# Mutating a minibinder against a YecA family protein

The target is a YecA family protein from Paenibacillus.

Target sequence: MQKLGRNEPCYCGSGIKYKRCCLNKNATNLAAPAPAAVIPTTPSAAPSIPQLIQEELSWENEVYQQTALNFYNQTQDLYPVVEVDQTIRLWNDYSTAEMPVIKKEGVFPAALEQCICSMNGHEITKAQLADKYDVSVATITQRANQIMSFAVPEQA

Starting minibinder: NPPGPDSAGGIEAARNQMMEDLFAAMNLYKRLAEEGEPERGEREYRREVEEIARRFPRFPRKTARLAPRILRFARRQLAAAQ

Structure prediction before any mutation:
Amino acid sequence: MQKLGRNEPCYCGSGIKYKRCCLNKNATNLAAPAPAAVIPTTPSAAPSIPQLIQEELSWENEVYQQTALNFYNQTQDLYPVVEVDQTIRLWNDYSTAEMPVIKKEGVFPAALEQCICSMNGHEITKAQLADKYDVSVATITQRANQIMSFAVPEQA
Amino acid sequence: NPPGPDSAGGIEAARNQMMEDLFAAMNLYKRLAEEGEPERGEREYRREVEEIARRFPRFPRKTARLAPRILRFARRQLAAAQ
């Protein structure tokens, strides 16, 4: 059972009350305490994708942030991290500019997975995405094309 | 079976397919550029765009505007990958 037991009940003395403090410094509350014997020698140059979504990007609406988390959870093991990062940044820009109405939770994660594949040459069928996210092929096609048109801005 | 080509649904389907074909052409450009042939990649991209414009004649302005924007997007992606 355990181990989160490495997070002592006091959690650095400010655990539960200062979740933002611990989350900001270590990215997770379950991260090992800063080890005295082993110090990470490589400084982080870029945020992890959960840190990007939760700490670096500003969201016009919590539903757009939740969409990004859902997309990440569905794709993190399927595509290169740089492509997932770029697509989440695109979603942040798109949702801030267009403020789409989200009628069903699977719509935009499906559209974003189509976008990552179209922009990077990965093969996936819309039937596979429709089944994965429980949305129609027509909806995926329409929303993905809207986002991809936004990704290629009119000004060069 | 499918909506007629002049219905709102047929026009939307054609626009969506045009967009997909443009991004497929973009990925051809990216592959040739990554292989060290960016000038050939641009020529093949222009040929594909001309073919797409003939295939979807209802969208001449949209195709003409999107094609150079998509190519610039691809160049930025390749530059960032360095």
């Amino acid at each position: 059972m355990q181990k989160l037991g490495r997070n002592e009940p006091c959690y650095c003395g400010s655990g539960i009350k200062y979740k933002r403090c611990c989350l900001n410094k270590n990215a997770t509350n379950l991260a090992a305490p800063a080890p005295a014997a082993v110090i990470p020698t490589t400084p982080s140059a870029a945020p992890s994708i959960p840190q990007l979504i939760q700490e670096e990007l500003s969201w016009e609406n919590e539903v757009y942030q939740q969409t990004a988390l859902n997309f990440y959870n569905q794709t993190q093991d399927l595509y290169p991290v740089v492509e997932v990062d770029q697509t989440i940044r695109l979603w942040n820009d798109y949702s801030t500019a267009e403020m789409p109405v989200i009628k069903k939770e699977g719509v935009f994660p499906a559209a974003l997975e189509q976008c990552i594949c179209s922009m990077n040459g990965h093969e996936i069928t819309k039937a596979q995405l429709a089944d994965k996210y429980d949305v129609s092929v027509a909806t995926i096609t329409q929303r993905a094309n809207q986002i991809m048109s936004f990704a290629v801005p009119e000004q060069a | 079976n499918p909506p007629g080509p002049d219905s709102a649904g047929g026009i939307e389907a054609a626009r969506n397919q045009m967009m997909e074909d443009l991004f497929a052409a973009m990925n051809l450009y990216k592959r040739l550029a990554e292989e060290g042939e960016p000038e050939r990649g641009e020529r093949e991209y222009r040929r594909e765009v001309e073919e797409i414009a003939r295939r979807f004649p209802r969208f001449p302005r949209k195709t003409a505007r999107l094609a150079p924007r998509i190519l610039r997007f691809a160049r930025r992606q390749l530059a960032a990958a360095q």

All structures and binding effects described here are computed predictions, not experimental measurements.

## 1. Phe23Gln

The starting design is the first reference, the design a variant must beat. What does Phe23Gln, in binder helix 1, do to it?

Result: The mutation is predicted to be severely damaging. In the reference, Phe23 rests against target Met148 and Val152, whereas the variant cannot be placed reliably on the target. A polar amide is probably a poor substitute for an aromatic ring on this hydrophobic patch. Phe23 stays.

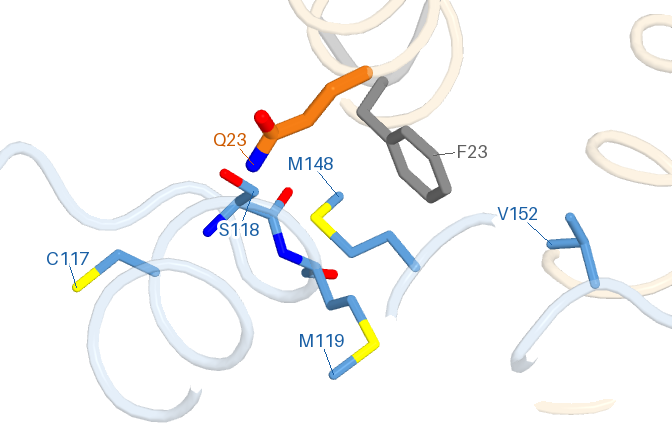
Phe23Gln overlaid on the reference pose, with the old side chain gray, the new one orange and target residues, including Met119, Met148 and Val152, blue. Only one of the repeated predictions is pictured each time, with dashes for its possible hydrogen bonds; some don't hold up in repeat predictions, and the text doesn't count them.

## 2. Glu12Thr, Phe23Met and Ile70Thr

How does the binder fare with Glu12Thr and Phe23Met in helix 1, plus Ile70Thr in helix 3?

Result: The predicted effect is strongly negative, and the reference stands. Glu12 only grazes target Gln142, but Phe23 and Ile70 both lie against target Val152. The variant has no dependable binding pose. Trading the ring for a flexible chain and isoleucine for a smaller, polar residue may loosen the cover over Val152, though no single mutation can be blamed.

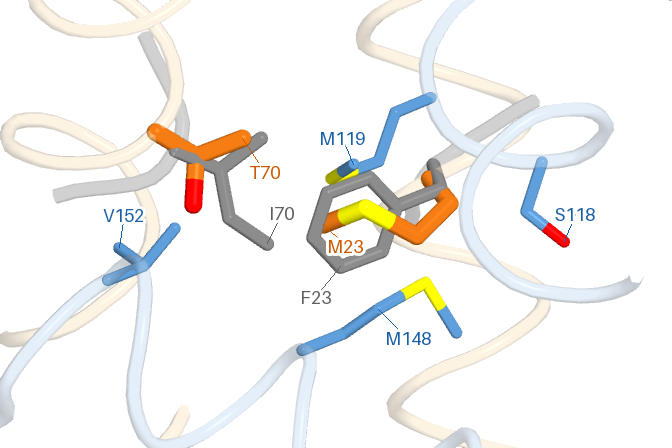
Phe23Met and Ile70Thr with target Ser118, Met119, Met148 and Val152.

## 3. Asn16Tyr, Glu20Trp and Arg69Val

What follows from combining Asn16Tyr and Glu20Trp in helix 1 with Arg69Val in helix 3?

Result: The set is predicted to impair binding greatly and is dropped. In the reference, Asn16 hydrogen-bonds to target Asn145, Glu20 forms a salt bridge with target Lys126, and Arg69 hydrogen-bonds to the backbone of target Pro153. No convincing complex emerges for the variant. The bulky rings may crowd a polar region, while valine lacks arginine's reach and side-chain donors.

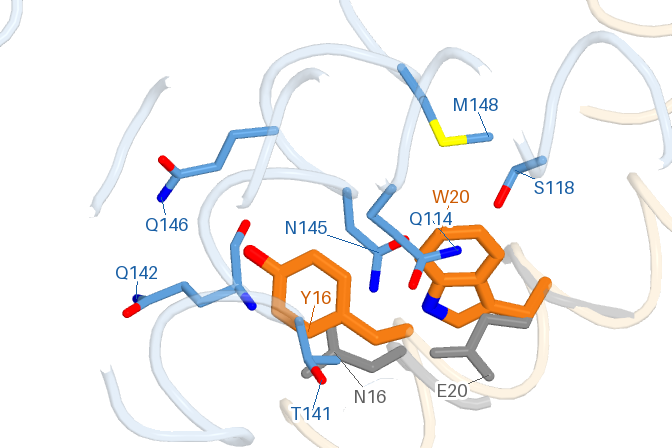
Glu20Trp and Asn16Tyr overlaid on the reference pose, near target Gln114, Thr141, Asn145 and Met148.

## 4. Arg76Trp

What is the effect of Arg76Trp in helix 3?

Result: It is predicted to be damaging, so Arg76 is retained. The arginine brushes target Pro153, and the tryptophan instead brushes target Gln86. The large ring seems to find little surface to bury itself against. A new hydrogen bond from the backbone of binder Asn16 to target Asn145 does not rescue the variant.

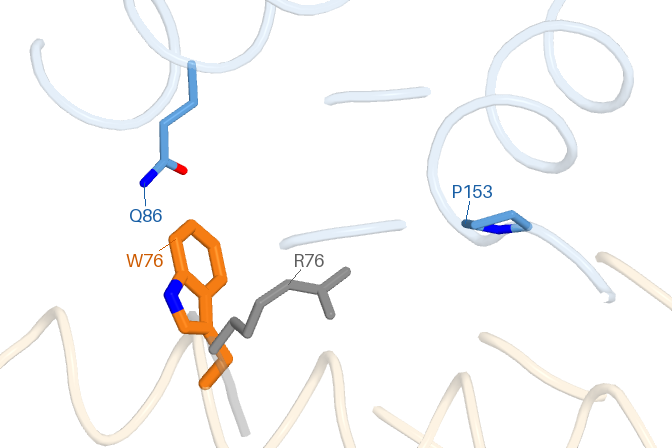
Arg76Trp with target Gln86 and Pro153.

## 5. Glu12Met and Leu66Phe

How do Glu12Met in helix 1 and Leu66Phe in helix 3 affect the design?

Result: The pair is predicted to improve binding, and this variant becomes the reference. Leu66 only skims target Val152, whereas Phe66 settles against it. Met12 loses the faint touch of Glu12 on target Gln142 and finds no regular partner in this model. Fuller hydrophobic cover of Val152 is a plausible cause, although neither mutation is tested alone.

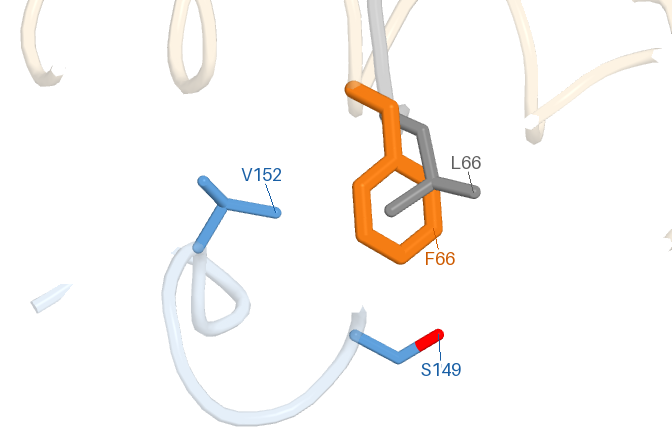
Leu66Phe with target Ser149 and Val152.

## 6. Asn16Ser and Arg69Lys

What happens with Asn16Ser in helix 1 and Arg69Lys in helix 3?

Result: The predicted effect is strongly negative, and neither is kept. Asn16 lies against target Thr141 and Asn145, hydrogen-bonding to the latter, but the shorter serine hardly reaches either. Lys69 keeps arginine's contacts with target Val152 and Glu154 and adds a salt bridge to Glu154, yet loses target Pro153. Binder Arg72 also gains contact with target Gln155. The lost fit apparently outweighs these gains.

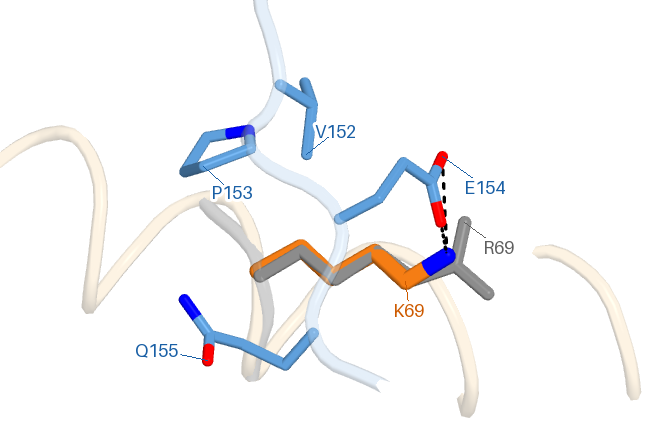
Arg69Lys with target Val152, Pro153, Glu154 and Gln155.

## 7. Met19Asn and Gln77Val

How does a variant with Met19Asn in helix 1 and Gln77Val in helix 3 compare?

Result: It is predicted to be highly damaging and is set aside. Met19 lightly touches target Asn145 and Ser149, as Gln77 does target Gln86, Met119 and Asn120. Such slight contacts do not explain why the variant's placement becomes uncertain. Both new residues favor helices less than the old ones, which may contribute.

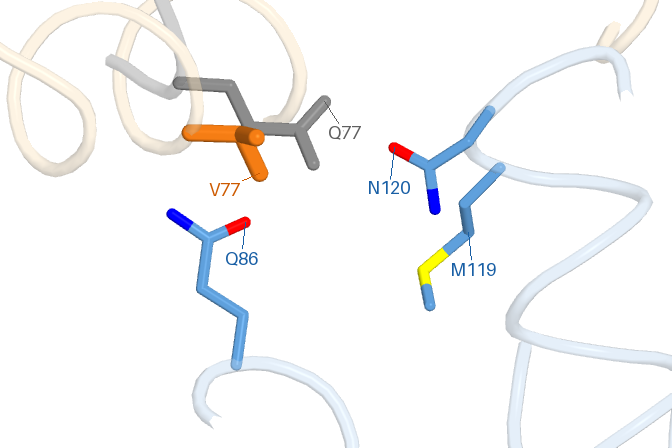
Gln77Val with target Gln86, Met119 and Asn120.

## 8. Glu20Lys, Lys30Arg and Ile70Leu

What do Glu20Lys and Lys30Arg in helix 1 do together with Ile70Leu in helix 3?

Result: They are predicted to impair binding severely, leaving the reference unchanged. There, Glu20 pairs with target Lys126, Lys30 hydrogen-bonds to the backbone of target Met119, and Ile70 meets target Val152. The variant yields no trustworthy pose. A positive charge facing Lys126 could be repelled, but the altered shapes at binder positions 30 and 70 may also matter.

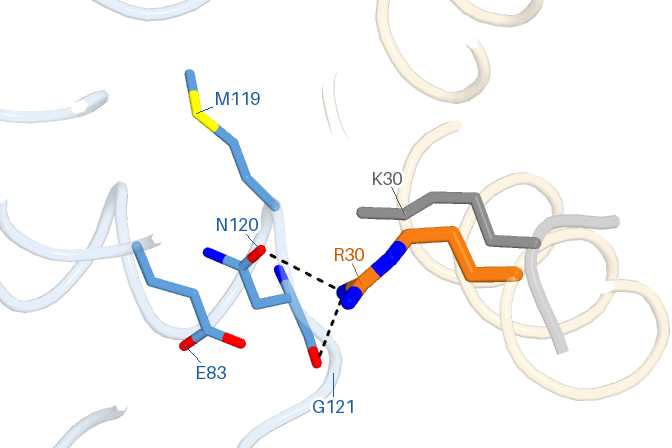
Lys30Arg with target Glu83, Met119, Asn120 and Gly121.

## 9. Arg15Asp

What comes of the charge reversal Arg15Asp in helix 1?

Result: The mutation is predicted to be advantageous and enters the reference. Neither side chain holds a consistent contact with the target at this stage, so contacts do not explain the gain. A more suitable local charge is one possibility.

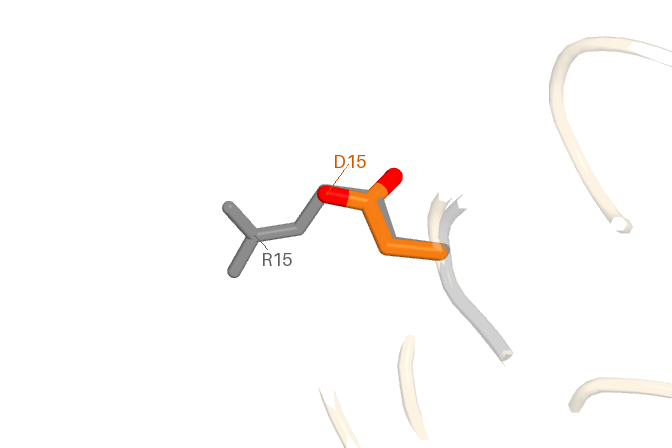
Arg15Asp with the earlier binder overlaid on the new pose and no target residue near enough to draw.

## 10. Ala64Gly

Does Ala64Gly in helix 3 change anything?

Result: It is predicted to be tolerated, with no clear gain, so the reference keeps alanine. Neither residue engages the target. Binder Asn27 picks up a hydrogen bond to the backbone of target Gly121, without evident benefit.

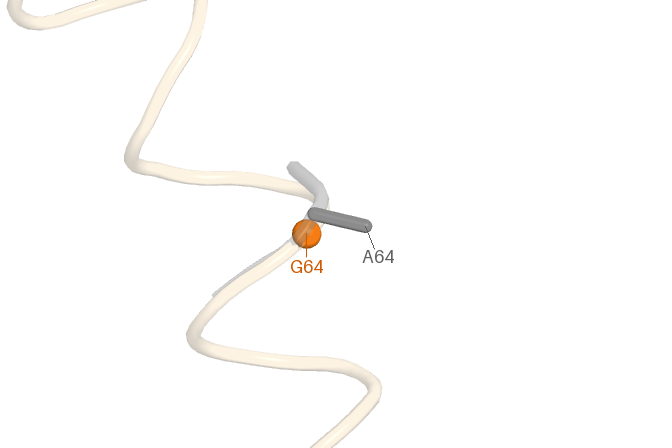
Ala64Gly, with no target residue close enough to show.

## 11. Glu51Arg

What comes of the charge reversal Glu51Arg in helix 2?

Result: The predicted effect on this reference is strongly negative, and the variant is discarded. Glu51 has no lasting contact with the target, yet the variant cannot be positioned with any certainty. Interface contacts offer no explanation. Any effect is presumably indirect and may depend on the rest of the binder's sequence.

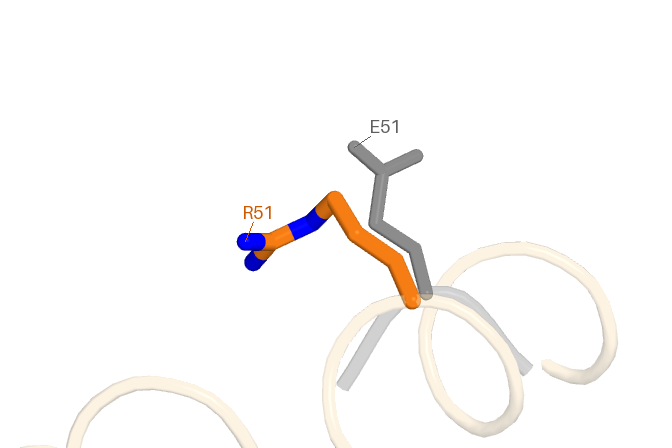
Glu51Arg overlaid on the reference pose, with no target residue within drawing range.

## 12. Asn16Asp and Phe23Met

How does the binder respond to Asn16Asp and Phe23Met, both in helix 1?

Result: The pair is predicted to be very damaging and is not adopted. Asn16 now hydrogen-bonds to target Asn145 through both side chain and backbone, while Phe23 covers target Met148 and Val152. The variant lacks a credible pose. Aspartate removes the amide's donor and places a charge beside binder Asp15, and methionine removes the ring. Either could be responsible.

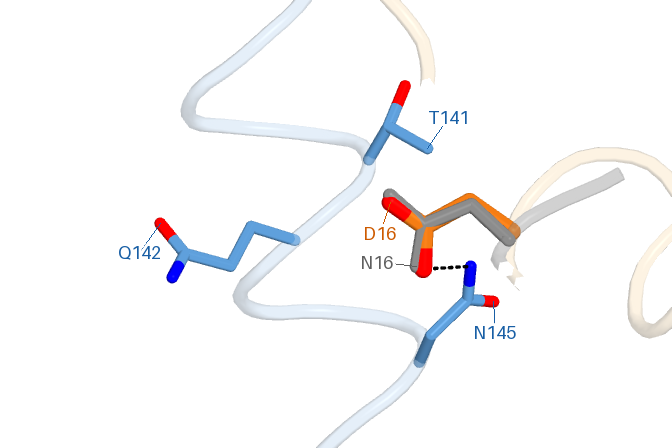
Asn16Asp with target Thr141, Gln142 and Asn145.

## 13. Asn27Tyr and Phe66Lys

What is the outcome of Asn27Tyr in helix 1 with Phe66Lys in helix 3?

Result: They are predicted to impair binding sharply, so the reference holds. Asn27 hydrogen-bonds to the backbone of target Ser118 and nestles against target Gly121, while Phe66 lies over target Ser149 and Val152. The variant's binding mode is unresolved. Tyrosine may be too large so near the target backbone, and lysine brings charge to a largely nonpolar contact.

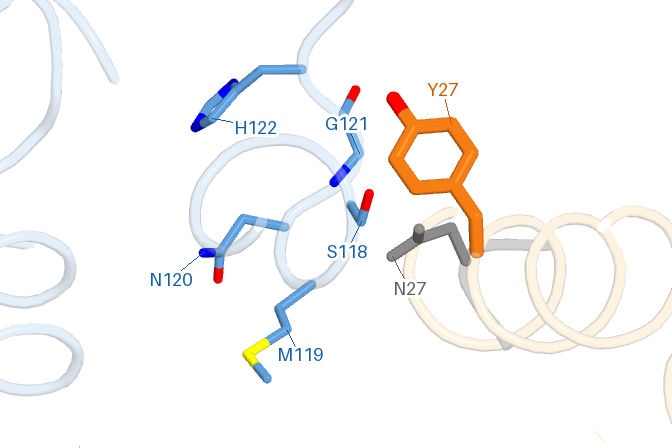
Asn27Tyr overlaid on the reference pose, beside target Ser118 through His122.

## 14. Gly4Pro

What does Gly4Pro do in the binder's N-terminal loop?

Result: The predicted effect is neutral, and Gly4 stays. Neither residue has a stable contact with the target, so stiffening the chain here probably matters little to the interface.

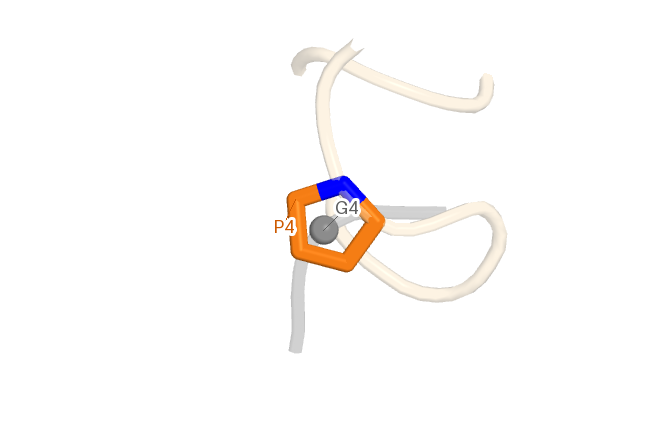
Gly4Pro, with no target residue near enough to appear.

## 15. Leu32Ile and Pro60Ser

How does the design fare with Leu32Ile in helix 1 and Pro60Ser in helix 3?

Result: The predicted effect is positive, and both mutations pass into the reference. Neither position engages the target before or after. Binder Asn27 gains a hydrogen bond to the backbone of target Gly121, but that bond also appears with the neutral Ala64Gly, so it is a weak explanation. A subtle adjustment of the binder's helices is possible.

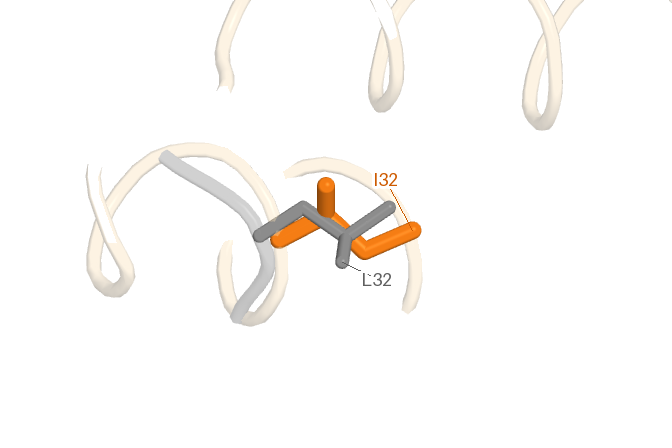
Leu32Ile, with no target residue close enough to draw.

## 16. Glu20Val, Met26Ser and Glu51Arg

What happens when Glu20Val and Met26Ser in helix 1 accompany Glu51Arg in helix 2?

Result: The combination is predicted to improve binding and becomes the reference. Val20 gives up the salt bridge to target Lys126 and lightly touches target Gln114, Ser118 and Met148. Ser26 loses methionine's contact with target Met119.

Elsewhere, binder Asn16 gains a hydrogen bond to target Lys126, binder Met19 settles on target Met148, and binder Gln77 hydrogen-bonds to target Asn120. The bonds from the Asn16 backbone to target Asn145 and from binder Asn27 to target Gly121 disappear. Smaller side chains may let helix 1 seat itself differently, though no mutation can be credited individually. Glu51Arg, predicted to be very damaging alone in variant 11, is accommodated in this context.

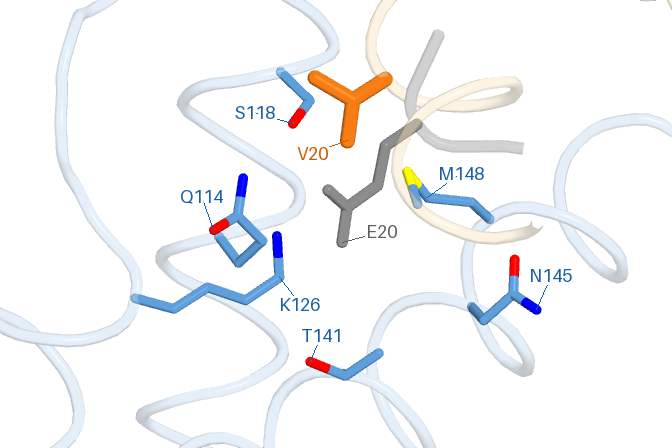
Glu20Val with target residues including Gln114, Ser118, Lys126 and Met148.

## 17. Ala24His, Asn27Pro and Phe66Ile

What follows from Ala24His and Asn27Pro in helix 1, plus Phe66Ile in helix 3?

Result: The set is predicted to be severely damaging and is rejected. In the reference, Ala24 just reaches target Ser118, Asn27 bonds to that residue's backbone and contacts target Asn120 and Gly121, and Phe66 covers target Ser149 and Val152. No reliable complex is found for the variant. Proline cannot donate the hydrogen bond and may distort the helix, histidine may crowd Ser118, and isoleucine offers less surface than a ring.

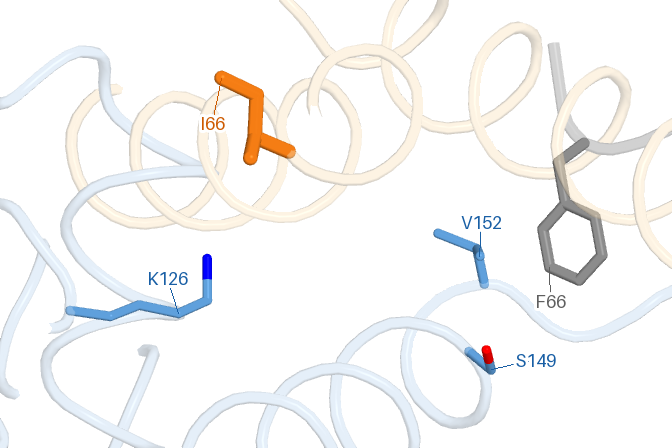
Phe66Ile overlaid on the reference pose, with target Lys126, Ser149 and Val152.

## 18. Ala64Gly

How does Ala64Gly in helix 3 behave in the current reference?

Result: It is again predicted to be tolerated, without an advantage that would carry it forward. The position remains outside the interface with either residue, and its methyl group appears dispensable in both backgrounds.

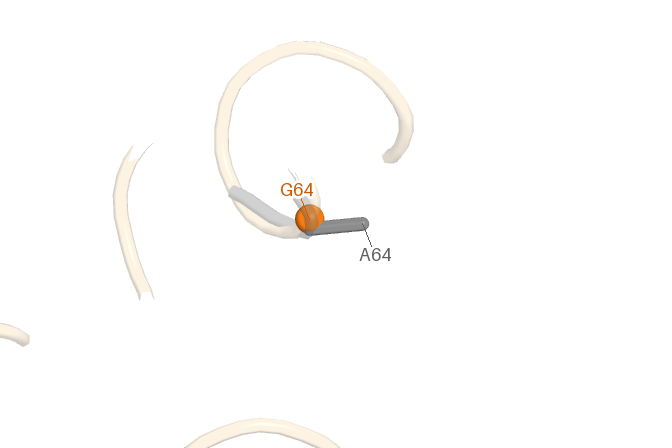
Ala64Gly, with no target residue within drawing distance.

## 19. Asp15Asn and Phe73Val

What is the effect of Asp15Asn in helix 1 with Phe73Val in helix 3?

Result: The pair is predicted to impair binding greatly, and neither is kept. In this reference, Asp15 hydrogen-bonds to target Asn145, and Phe73 spans target Met119 and Val152. The variant has no well-defined placement. Valine is probably too short to bridge those hydrophobic residues, and neutral asparagine may be a weaker acceptor than aspartate.

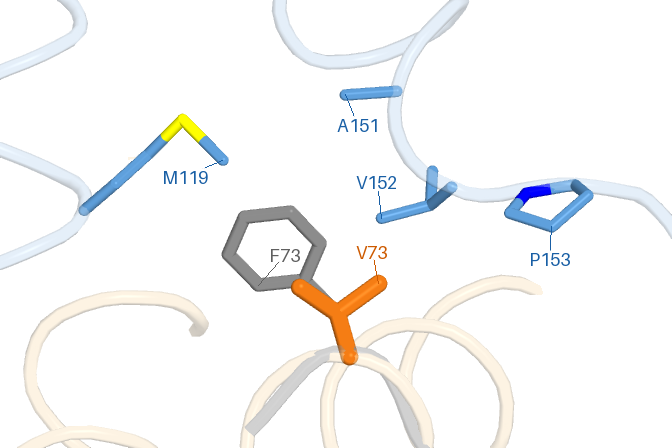
Phe73Val with target Met119, Ala151, Val152 and Pro153.

## The final design

The best design is variant 16, which carries Glu12Met, Arg15Asp, Glu20Val, Met26Ser, Leu32Ile, Glu51Arg, Pro60Ser and Leu66Phe. Together these are predicted to improve binding greatly over the start, and the interface is modelled with confidence.

Final sequence: NPPGPDSAGGIMAADNQMMVDLFAASNLYKRIAEEGEPERGEREYRREVERIARRFPRFSRKTARFAPRILRFARRQLAAAQ

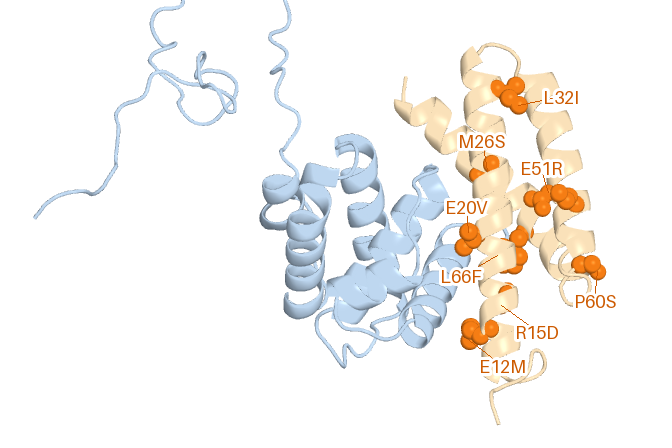
The whole final complex, with the target pale blue, the binder pale orange and side chains that differ from the start as orange spheres.

## What this target wants from a binder

The predictions favor hydrophobic cover of target Val152, Met119 and Met148, supplied by helices 1 and 3. Binder Phe23, Phe66, Ile70 and Phe73 converge on Val152, with Phe23 and Phe73 also reaching Met119. Binder Met19 joins Phe23 on Met148, and the long side chain of binder Arg69 lies along target Val152 to Glu154. Of these binder positions, only 23 is tested alone.

Around this core, the favored side chains are mostly hydrogen-bonding ones. Binder Asp15 pairs with target Asn145, Asn16 with target Lys126, and Gln77 with target Asn120, while binder Asn27 and Lys30 bond to the backbones of target Ser118 and Met119. Binder Met12 ends up against target Thr141 and Gln142. Position 20 can be valine, so its salt bridge appears optional.

The predictions disfavor glutamine at binder position 23. With less certainty, because the mutations come in groups, they also argue against smaller or more polar residues in the hydrophobic cluster, replacing Asn16, Asn27 or Arg69, and a very bulky or positive residue at position 20. Mutations away from the interface can matter too, and are best judged in the sequence that will carry them.